# A nanobody against a PhoP family regulator

A glutamate in a loop near the C-terminus stands out on this target, a bacterial PhoP family transcriptional regulator: it puts a negative charge beside a largely hydrophobic surface edged with lysines and arginines. All structures and binding outcomes here are computed, and none has been tested at the bench.

Target sequence: MSLSPTEFTLLRYFVINAGTVLSKPKILDHVWRYDFGGDVNVVESYVSYLRRKIDTGEKRLLHTLRGVGYVLREPR

Starting nanobody: EVQLVESGGGLVQPGGSLRLSCAASGSTSSPIYMAWYRQAPGKGRELVAGILSTALTFYADSVKGRFTISRDNAKNTLYLQMNSLRPEDTAVYYCAFGVFDAYSSHNGRYWGQGTLVTVSS

Backbone model:
């Protein structure tokens, strides 16, 4: 599996914080450095890219909590 | 409750190979990921390679193409095959299991004691 540097950094952040819901602003600050100047829409784009690479089967690990953020965890 | 024991570290010449093992024992829930980290002297612990419960593997750029993570579910053992070793790979290597599901009372990250890998001529 080939991840871009940004996708790897994003996955690393989710792995380090597995089980914890991470808000879009929190993800933006940790993955895109504080001087990035972009908005949370870049987070949504990269979460989508990452999902296409890691959640390709029936089992989903990266979950969206609408209005709250994202979490990496084992489904039921 | 999960106990992780690494083995396979040692002294090896540049260009050489080592295979690290991480045996898991004790009461367990299914991990969402298993990973290898390393910590060189005077540096922070960094993620080297991981494998998700879906079997997807991922690697830090510094080891891609040289290291291979794998697991043997029958033996509850995680492996790291390290080829084309370089002096900068010198570090203590730790395995980690992450258990995070909605119904486990044992959610958490578990670490082994570490195994030293020294790459030196």
């Amino acid at each position: 599996m080939s991840l871009s540097p940004t996708e790897f950094t994003l996955l690393r952040y989710f792995v380090i914080n597995a089980g914890t819901v991470l808000s879009k602003p929190k993800i933006l600050d940790h993955v895109w450095r504080y001087d990035f100047g972009g908005d949370v829409n870049v987070v949504e784009s990269y979460v989508s890219y990452l999902r296409r690479k890691i959640d390709t089967g029936e089992k989903r690990l990266l979950h969206t909590l609408r209005g709250v953020g994202y979490v990496l965890r084992e489904p039921r | 409750e999960v106990q992780l024991v690494e083995s396979g570290g040692g002294l090896v010449q540049p260009g050489g190979s080592l295979r690290l093992s991480c045996a898991a024992s004790g009461s367990t829930s299914s991990p969402i990921y298993m990973a290898w980290y390393r910590q060189a002297p005077g540096k922070g612990r960094e993620l080297v390679a991981g494998i998700l419960s879906t079997a997807l593997t991922f690697y830090a750029d510094s080891v891609k193409g040289r290291f291979t993570i794998s697991r043997d579910n029958a033996k509850n053992t995680l492996y790291l095959q390290m080829n084309s070793l370089r002096p900068e790979d010198t570090a203590v290597y730790y395995c980690a299991f992450g258990v995070f599901d909605a119904y486990s009372s044992h959610n958490g990250r578990y670490w082994g004691q570490g195994t030293l890998v020294t790459v030196s001529s």

Numbering runs sequentially along each chain, without an antibody scheme. The glutamate is target Glu74, and at the start it hydrogen bonds to binder Ser53 (CDR2) and, backbone to backbone, to binder Phe100 (CDR3). The binder's CDR1 lies across target Leu61 and Leu72, while CDR2 and the framework extend to target Ile54, Leu11 and Phe8.

Every swap is in the binder. Each variant is built on the best design so far, the parent, and replaces it only if predicted to be better.

## Phe100Tyr

The binder with Phe100Tyr is predicted to match the parent. Either CDR3 ring rests on target Ala18 and Gly19 and keeps the backbone bond to Glu74, so the hydroxyl seems to add nothing. Binder Arg109 loses its hydrogen bond to the target's Ile16 backbone at no evident cost.

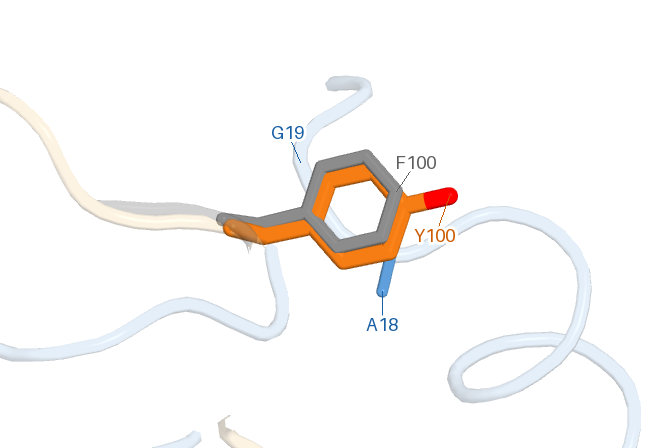
Phe100Tyr beside target Ala18 and Gly19, with the old side chain gray, the new one orange and target residues blue. Throughout, dashed lines are the polar contacts of just the one model drawn; the text counts only contacts that most of the models share.

## Thr54Ile and Tyr59Leu

With Thr54Ile and Tyr59Leu in place, the modelled binder falls far short of the parent and has no reliable docking position. In CDR2, Thr54 had rested on target Lys59 and Leu61, while Tyr59 only grazed target Phe8. Isoleucine may be too bulky or too nonpolar there, but either swap could be responsible.

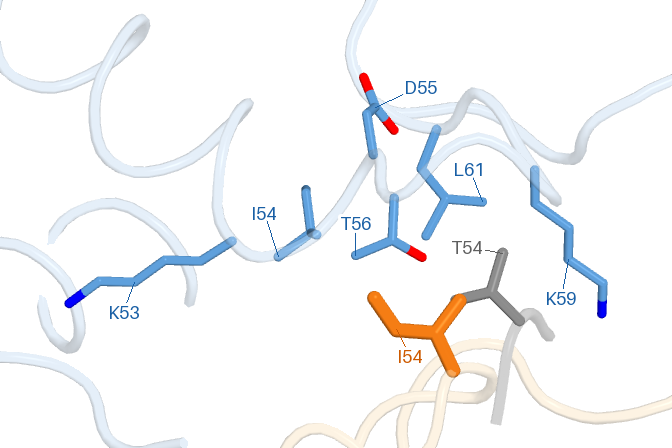
Thr54Ile among target residues including Ile54, Lys59 and Leu61.

## Ser53Asn and Tyr59Arg

The variant with Ser53Asn and Tyr59Arg behaves in the prediction as a severely compromised binder, with no dependable placement. Ser53 had hydrogen bonded to target Glu74, and the longer asparagine may not fit that geometry. Arginine also adds charge where Tyr59 brushed target Phe8, so the cause stays open.

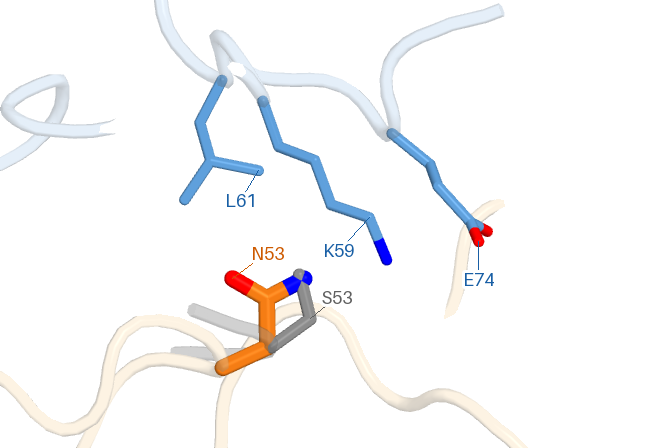
Ser53Asn with target Lys59, Leu61 and Glu74.

## Pro31Ile and Tyr103Ala

Once Pro31Ile and Tyr103Ala are introduced, the binder is expected to hold the target more loosely. Pro31 in CDR1 grazed target Glu74, and Tyr103 in CDR3 packed and hydrogen bonded against target Arg76. Neither replacement keeps a steady contact. Binder Phe100 also loses its bond to the Glu74 backbone, which may contribute.

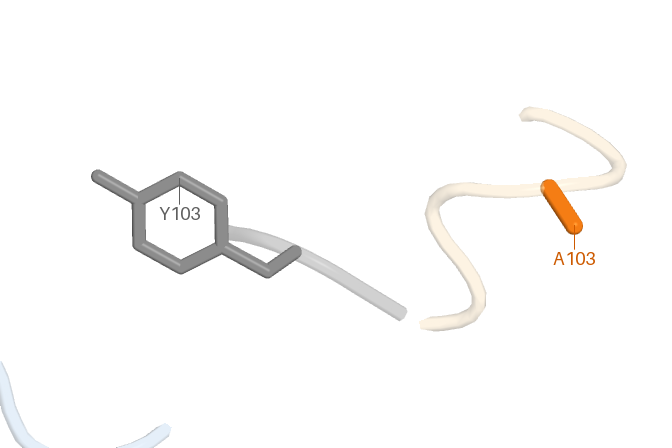
Tyr103Ala, with the old binder laid onto the new pose and no target residue near enough to draw.

## Tyr33Leu and Leu52Phe

The binder with Tyr33Leu and Leu52Phe is predicted to underperform the parent. In CDR1, leucine only skims target Val15, which tyrosine had covered. In CDR2, Phe52 keeps target Ile54 and Leu61 and adds Leu11. The binder shifts, however, and its Ile32 leaves target Leu72 and Arg73, perhaps outweighing that gain.

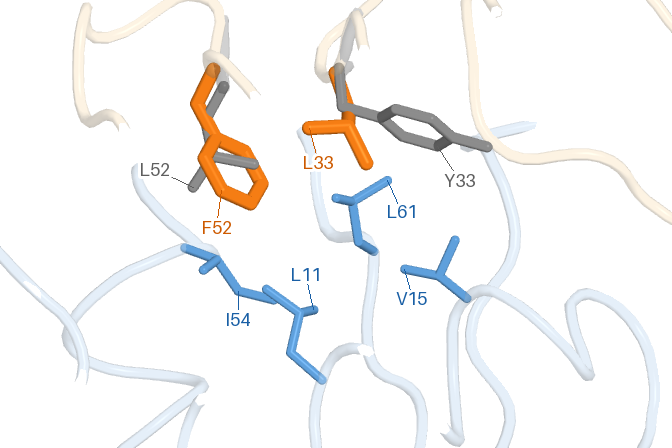
Leu52Phe and Tyr33Leu near target Leu11, Val15, Ile54 and Leu61, with the old binder laid onto the new pose.

## Ser53Trp

With Ser53Trp in place, the modelled binder does far worse than the parent and cannot be placed with confidence. An indole replaces the small hydroxyl that bonded to target Glu74, probably both removing that bond and crowding the site.

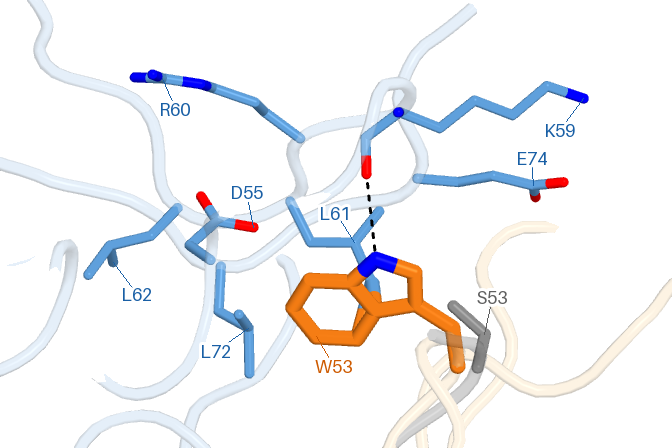
Ser53Trp among target residues including Lys59, Leu61, Leu72 and Glu74.

## Asn107Tyr

Variant Asn107Tyr behaves in the prediction as a greatly improved binder and becomes the parent. The CDR3 asparagine had no stable partner. Tyrosine lies against target Ala18, Gly19 and Arg73 and hydrogen bonds to the Glu74 backbone, taking over from binder Phe100 and adding the Arg73 contact. A flat ring with a polar tip plausibly suits small residues and exposed backbone.

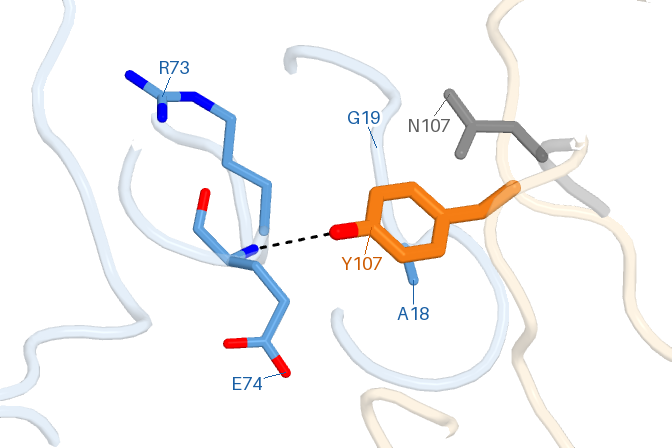
Asn107Tyr with target Ala18, Gly19, Arg73 and Glu74.

## Leu56Trp

Once Leu56Trp is introduced, the binder is expected to hold the target much as before, so leucine stays. This CDR2 side chain trades target Met1 for Leu3 and Lys53, keeps Ile54 and hydrogen bonds to the Lys53 backbone. Binder Ala60 leaves target Phe8, possibly offsetting the gain.

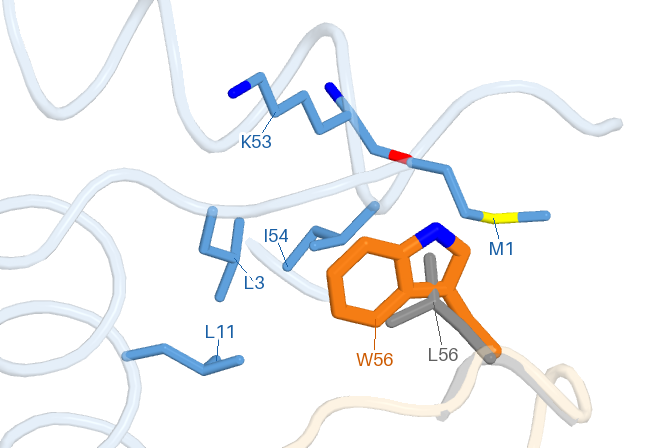
Leu56Trp with target Met1, Leu3, Leu11, Lys53 and Ile54.

## Ile32Leu and Arg109His

The binder with Ile32Leu and Arg109His is predicted to outbind the parent, and both swaps carry forward. Leu32 in CDR1 touches the same target residues as isoleucine: Leu61, Leu72, Arg73 and Glu74. In CDR3, histidine rests on target Ala18, whereas arginine lay on Ile16. Binder Lys64 also gains a hydrogen bond to target Ser2. Neither swap can be credited alone.

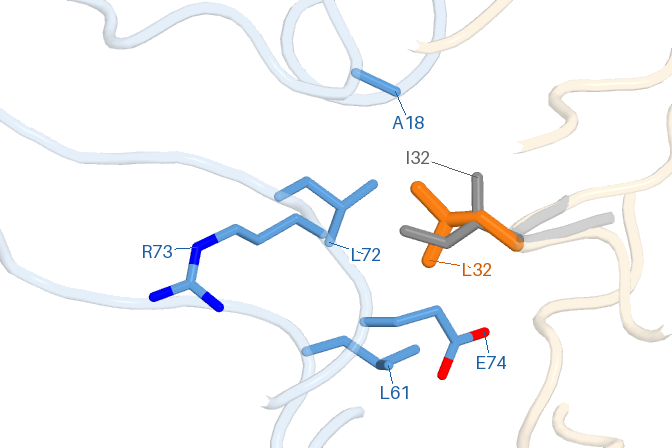
Ile32Leu with target Ala18, Leu61, Leu72, Arg73 and Glu74.

## Tyr107Gly and His109Gly

With Tyr107Gly and His109Gly in place, the modelled binder falls far below the parent. Gly107 merely brushes target Ala18, giving up tyrosine's packing and its bond to Glu74, and Gly109 loses hold of Ala18. Removing both rings probably uncovers this patch and makes CDR3 floppier.

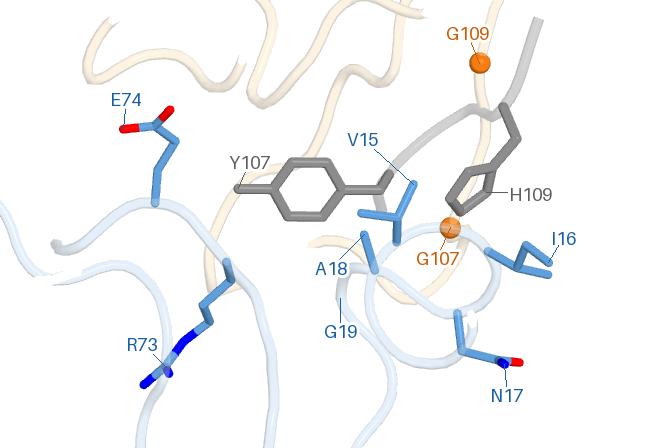
Tyr107Gly and His109Gly beside target Val15 to Gly19, Arg73 and Glu74.

## Val99Ile

Variant Val99Ile behaves in the prediction like the parent and is not kept. Neither side chain at this CDR3 position steadily touches the target, so the extra carbon seems to have nothing to act on.

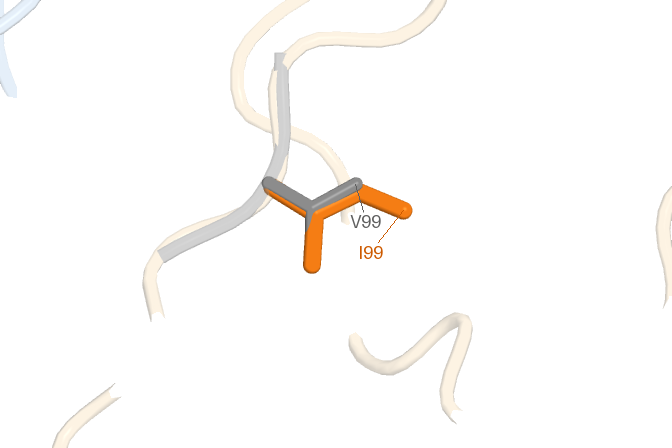
Val99Ile, with no target residue near enough to draw.

## Ser53Gly and Tyr59Phe

Once Ser53Gly and Tyr59Phe are introduced, the binder is expected to hold the target far more loosely. The parent's Ser53 now hydrogen bonds to both target Lys59 and Glu74, whereas glycine only grazes Leu61. Binder Leu32 and Thr54 also come off target Leu61. Phe59 brushes target Phe8 just as tyrosine did, making the missing serine the likelier cause, though this is unproven.

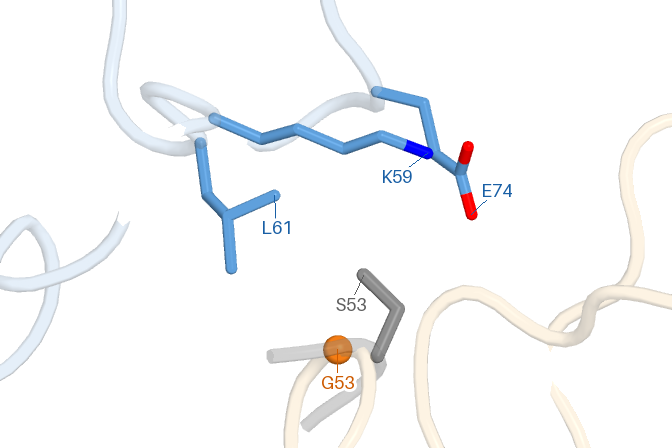
Ser53Gly with target Lys59, Leu61 and Glu74.

## Leu32Ile and Tyr107Arg

The binder with Leu32Ile and Tyr107Arg is predicted to underperform the parent. Position 32 keeps its partners, but Arg107 finds no steady contact. Binder Phe100 returns to target Ala18 and Gly19, and binder His109 bonds to the target's Ile16 backbone. Nothing replaces tyrosine's bond to the Glu74 backbone, which may explain the loss.

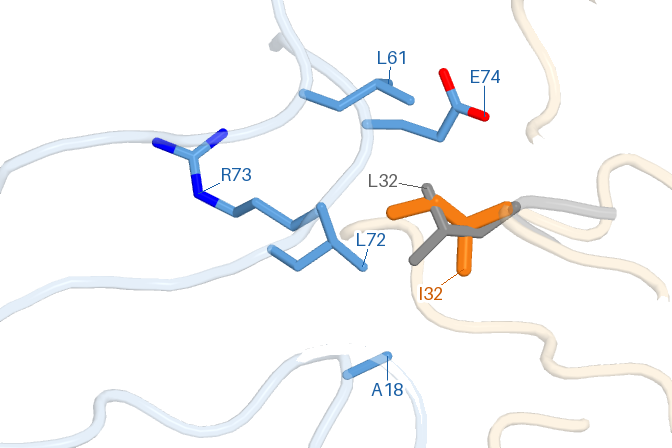
Leu32Ile with target Ala18, Leu61, Leu72, Arg73 and Glu74.

## Tyr107Trp

With Tyr107Trp in place, the modelled binder does far worse than the parent. Tryptophan still covers target Ala18, Gly19 and Arg73 but makes no hydrogen bond to the Glu74 backbone, suggesting that aromatic packing alone is not enough. The bond from binder Lys64 to target Ser2 also disappears.

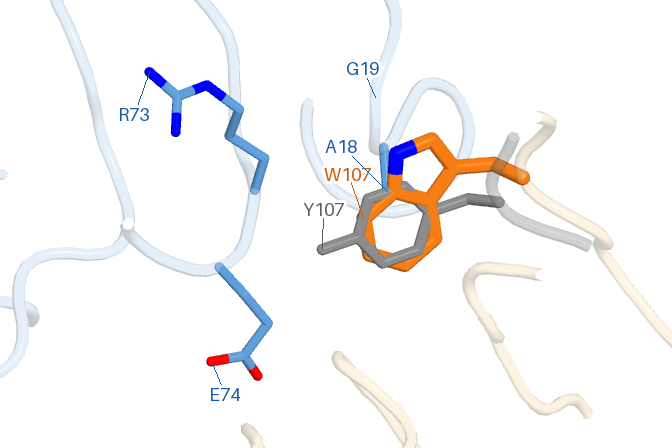
Tyr107Trp with target Ala18, Gly19, Arg73 and Glu74.

## Leu56Phe

Variant Leu56Phe behaves in the prediction as an improved binder and becomes the parent, despite losing the bond from binder Lys64 to target Ser2. Leucine touched target Met1 and Ile54, while phenylalanine meets Leu3, Lys53 and Ile54. Binder Phe58 now reaches target Leu3 too. Tryptophan met the same residues without a gain, in an earlier parent, so the smaller ring may simply fit better.

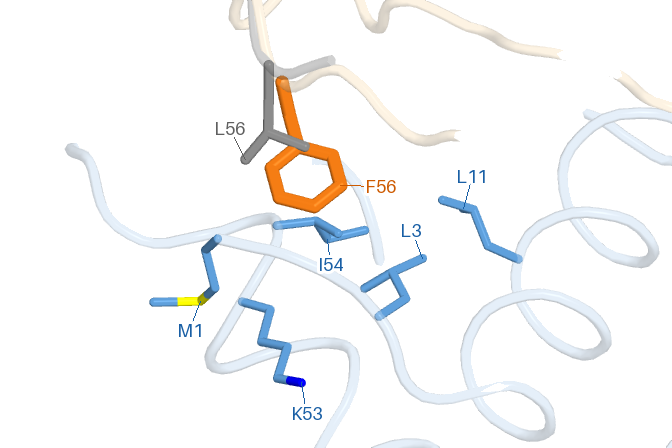
Leu56Phe with target Met1, Leu3, Leu11, Lys53 and Ile54.

## Thr54Arg

Once Thr54Arg is introduced, the binder is expected to hold the target far more loosely. Threonine's packing on target Lys59 and Leu61 is gone, and arginine finds no stable partner. Neighboring contacts rearrange, with binder Leu32 leaving target Leu61 and binder Phe58 leaving target Leu3. A long cation probably sits poorly beside a lysine and a leucine.

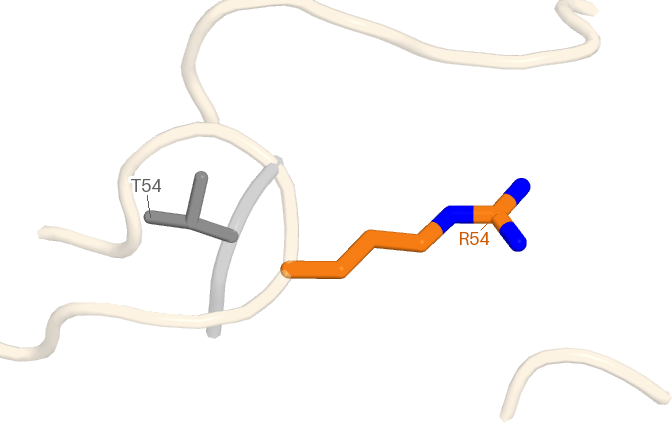
Thr54Arg, with the old binder laid onto the new pose and no target residue near enough to draw.

## Tyr107Arg

The binder with Tyr107Arg is predicted to match the parent, so tyrosine stays. Arginine again makes no steady contact, but this time binder Phe100 recovers the bond to the target's Glu74 backbone along with Ala18 and Gly19. That bond may matter more than which residue supplies it. The contacts do not explain why tyrosine gained so much earlier over a similar arrangement.

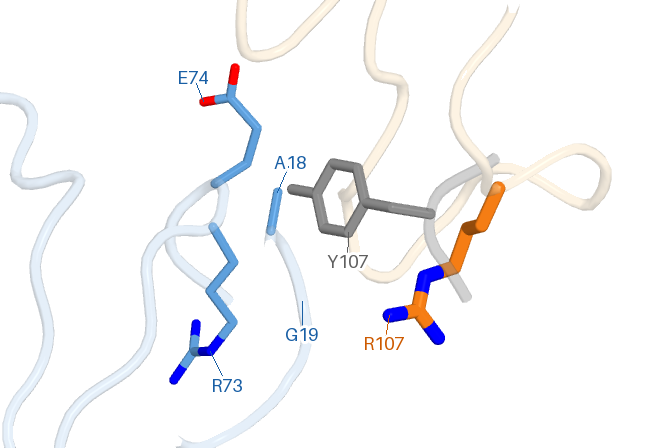
Tyr107Arg with target Ala18, Gly19, Arg73 and Glu74.

## What the predictions favor

The best design carries Ile32Leu, Leu56Phe, Asn107Tyr and Arg109His. It has a confidently modelled interface and is predicted to bind far better than the start.

Final sequence: EVQLVESGGGLVQPGGSLRLSCAASGSTSSPLYMAWYRQAPGKGRELVAGILSTAFTFYADSVKGRFTISRDNAKNTLYLQMNSLRPEDTAVYYCAFGVFDAYSSHYGHYWGQGTLVTVSS

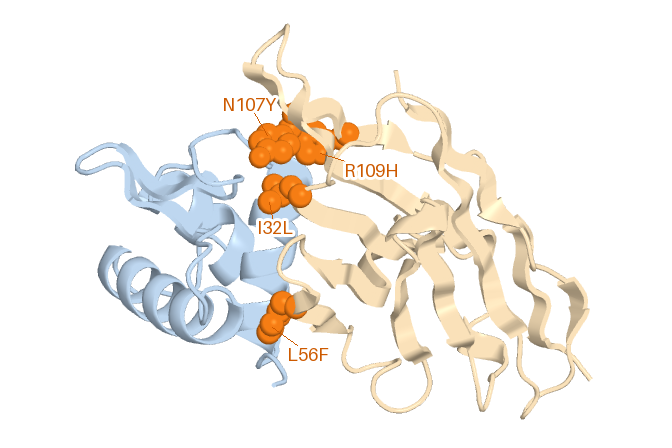
The final complex, with the target pale blue, the binder pale orange and side chains that differ from the start as orange spheres.

The predictions favor a binder that engages target Glu74 from both CDR2 and CDR3. Binder position 53 suits a small hydroxyl that also reaches target Lys59, and position 54 a compact threonine against target Lys59 and Leu61. CDR3 should cover target Ala18 and Gly19 and bond to the Glu74 backbone, as Tyr107 does, though Phe100 can stand in.

The rest is mostly hydrophobic packing. Favored binder residues are leucine at 32 against target Leu61 and Leu72 (gained together with His109), and phenylalanine at 56 against target Leu3 and Ile54. Binder Tyr33, Leu47, Leu52 and Phe58 stay as they began, covering target Val15, Phe8, Ile54 and Leu11.

The predictions argue against bulk at binder position 53, arginine at 54, tryptophan at 107, paired glycines at 107 and 109, and any swap that leaves the target's Glu74 backbone without a partner.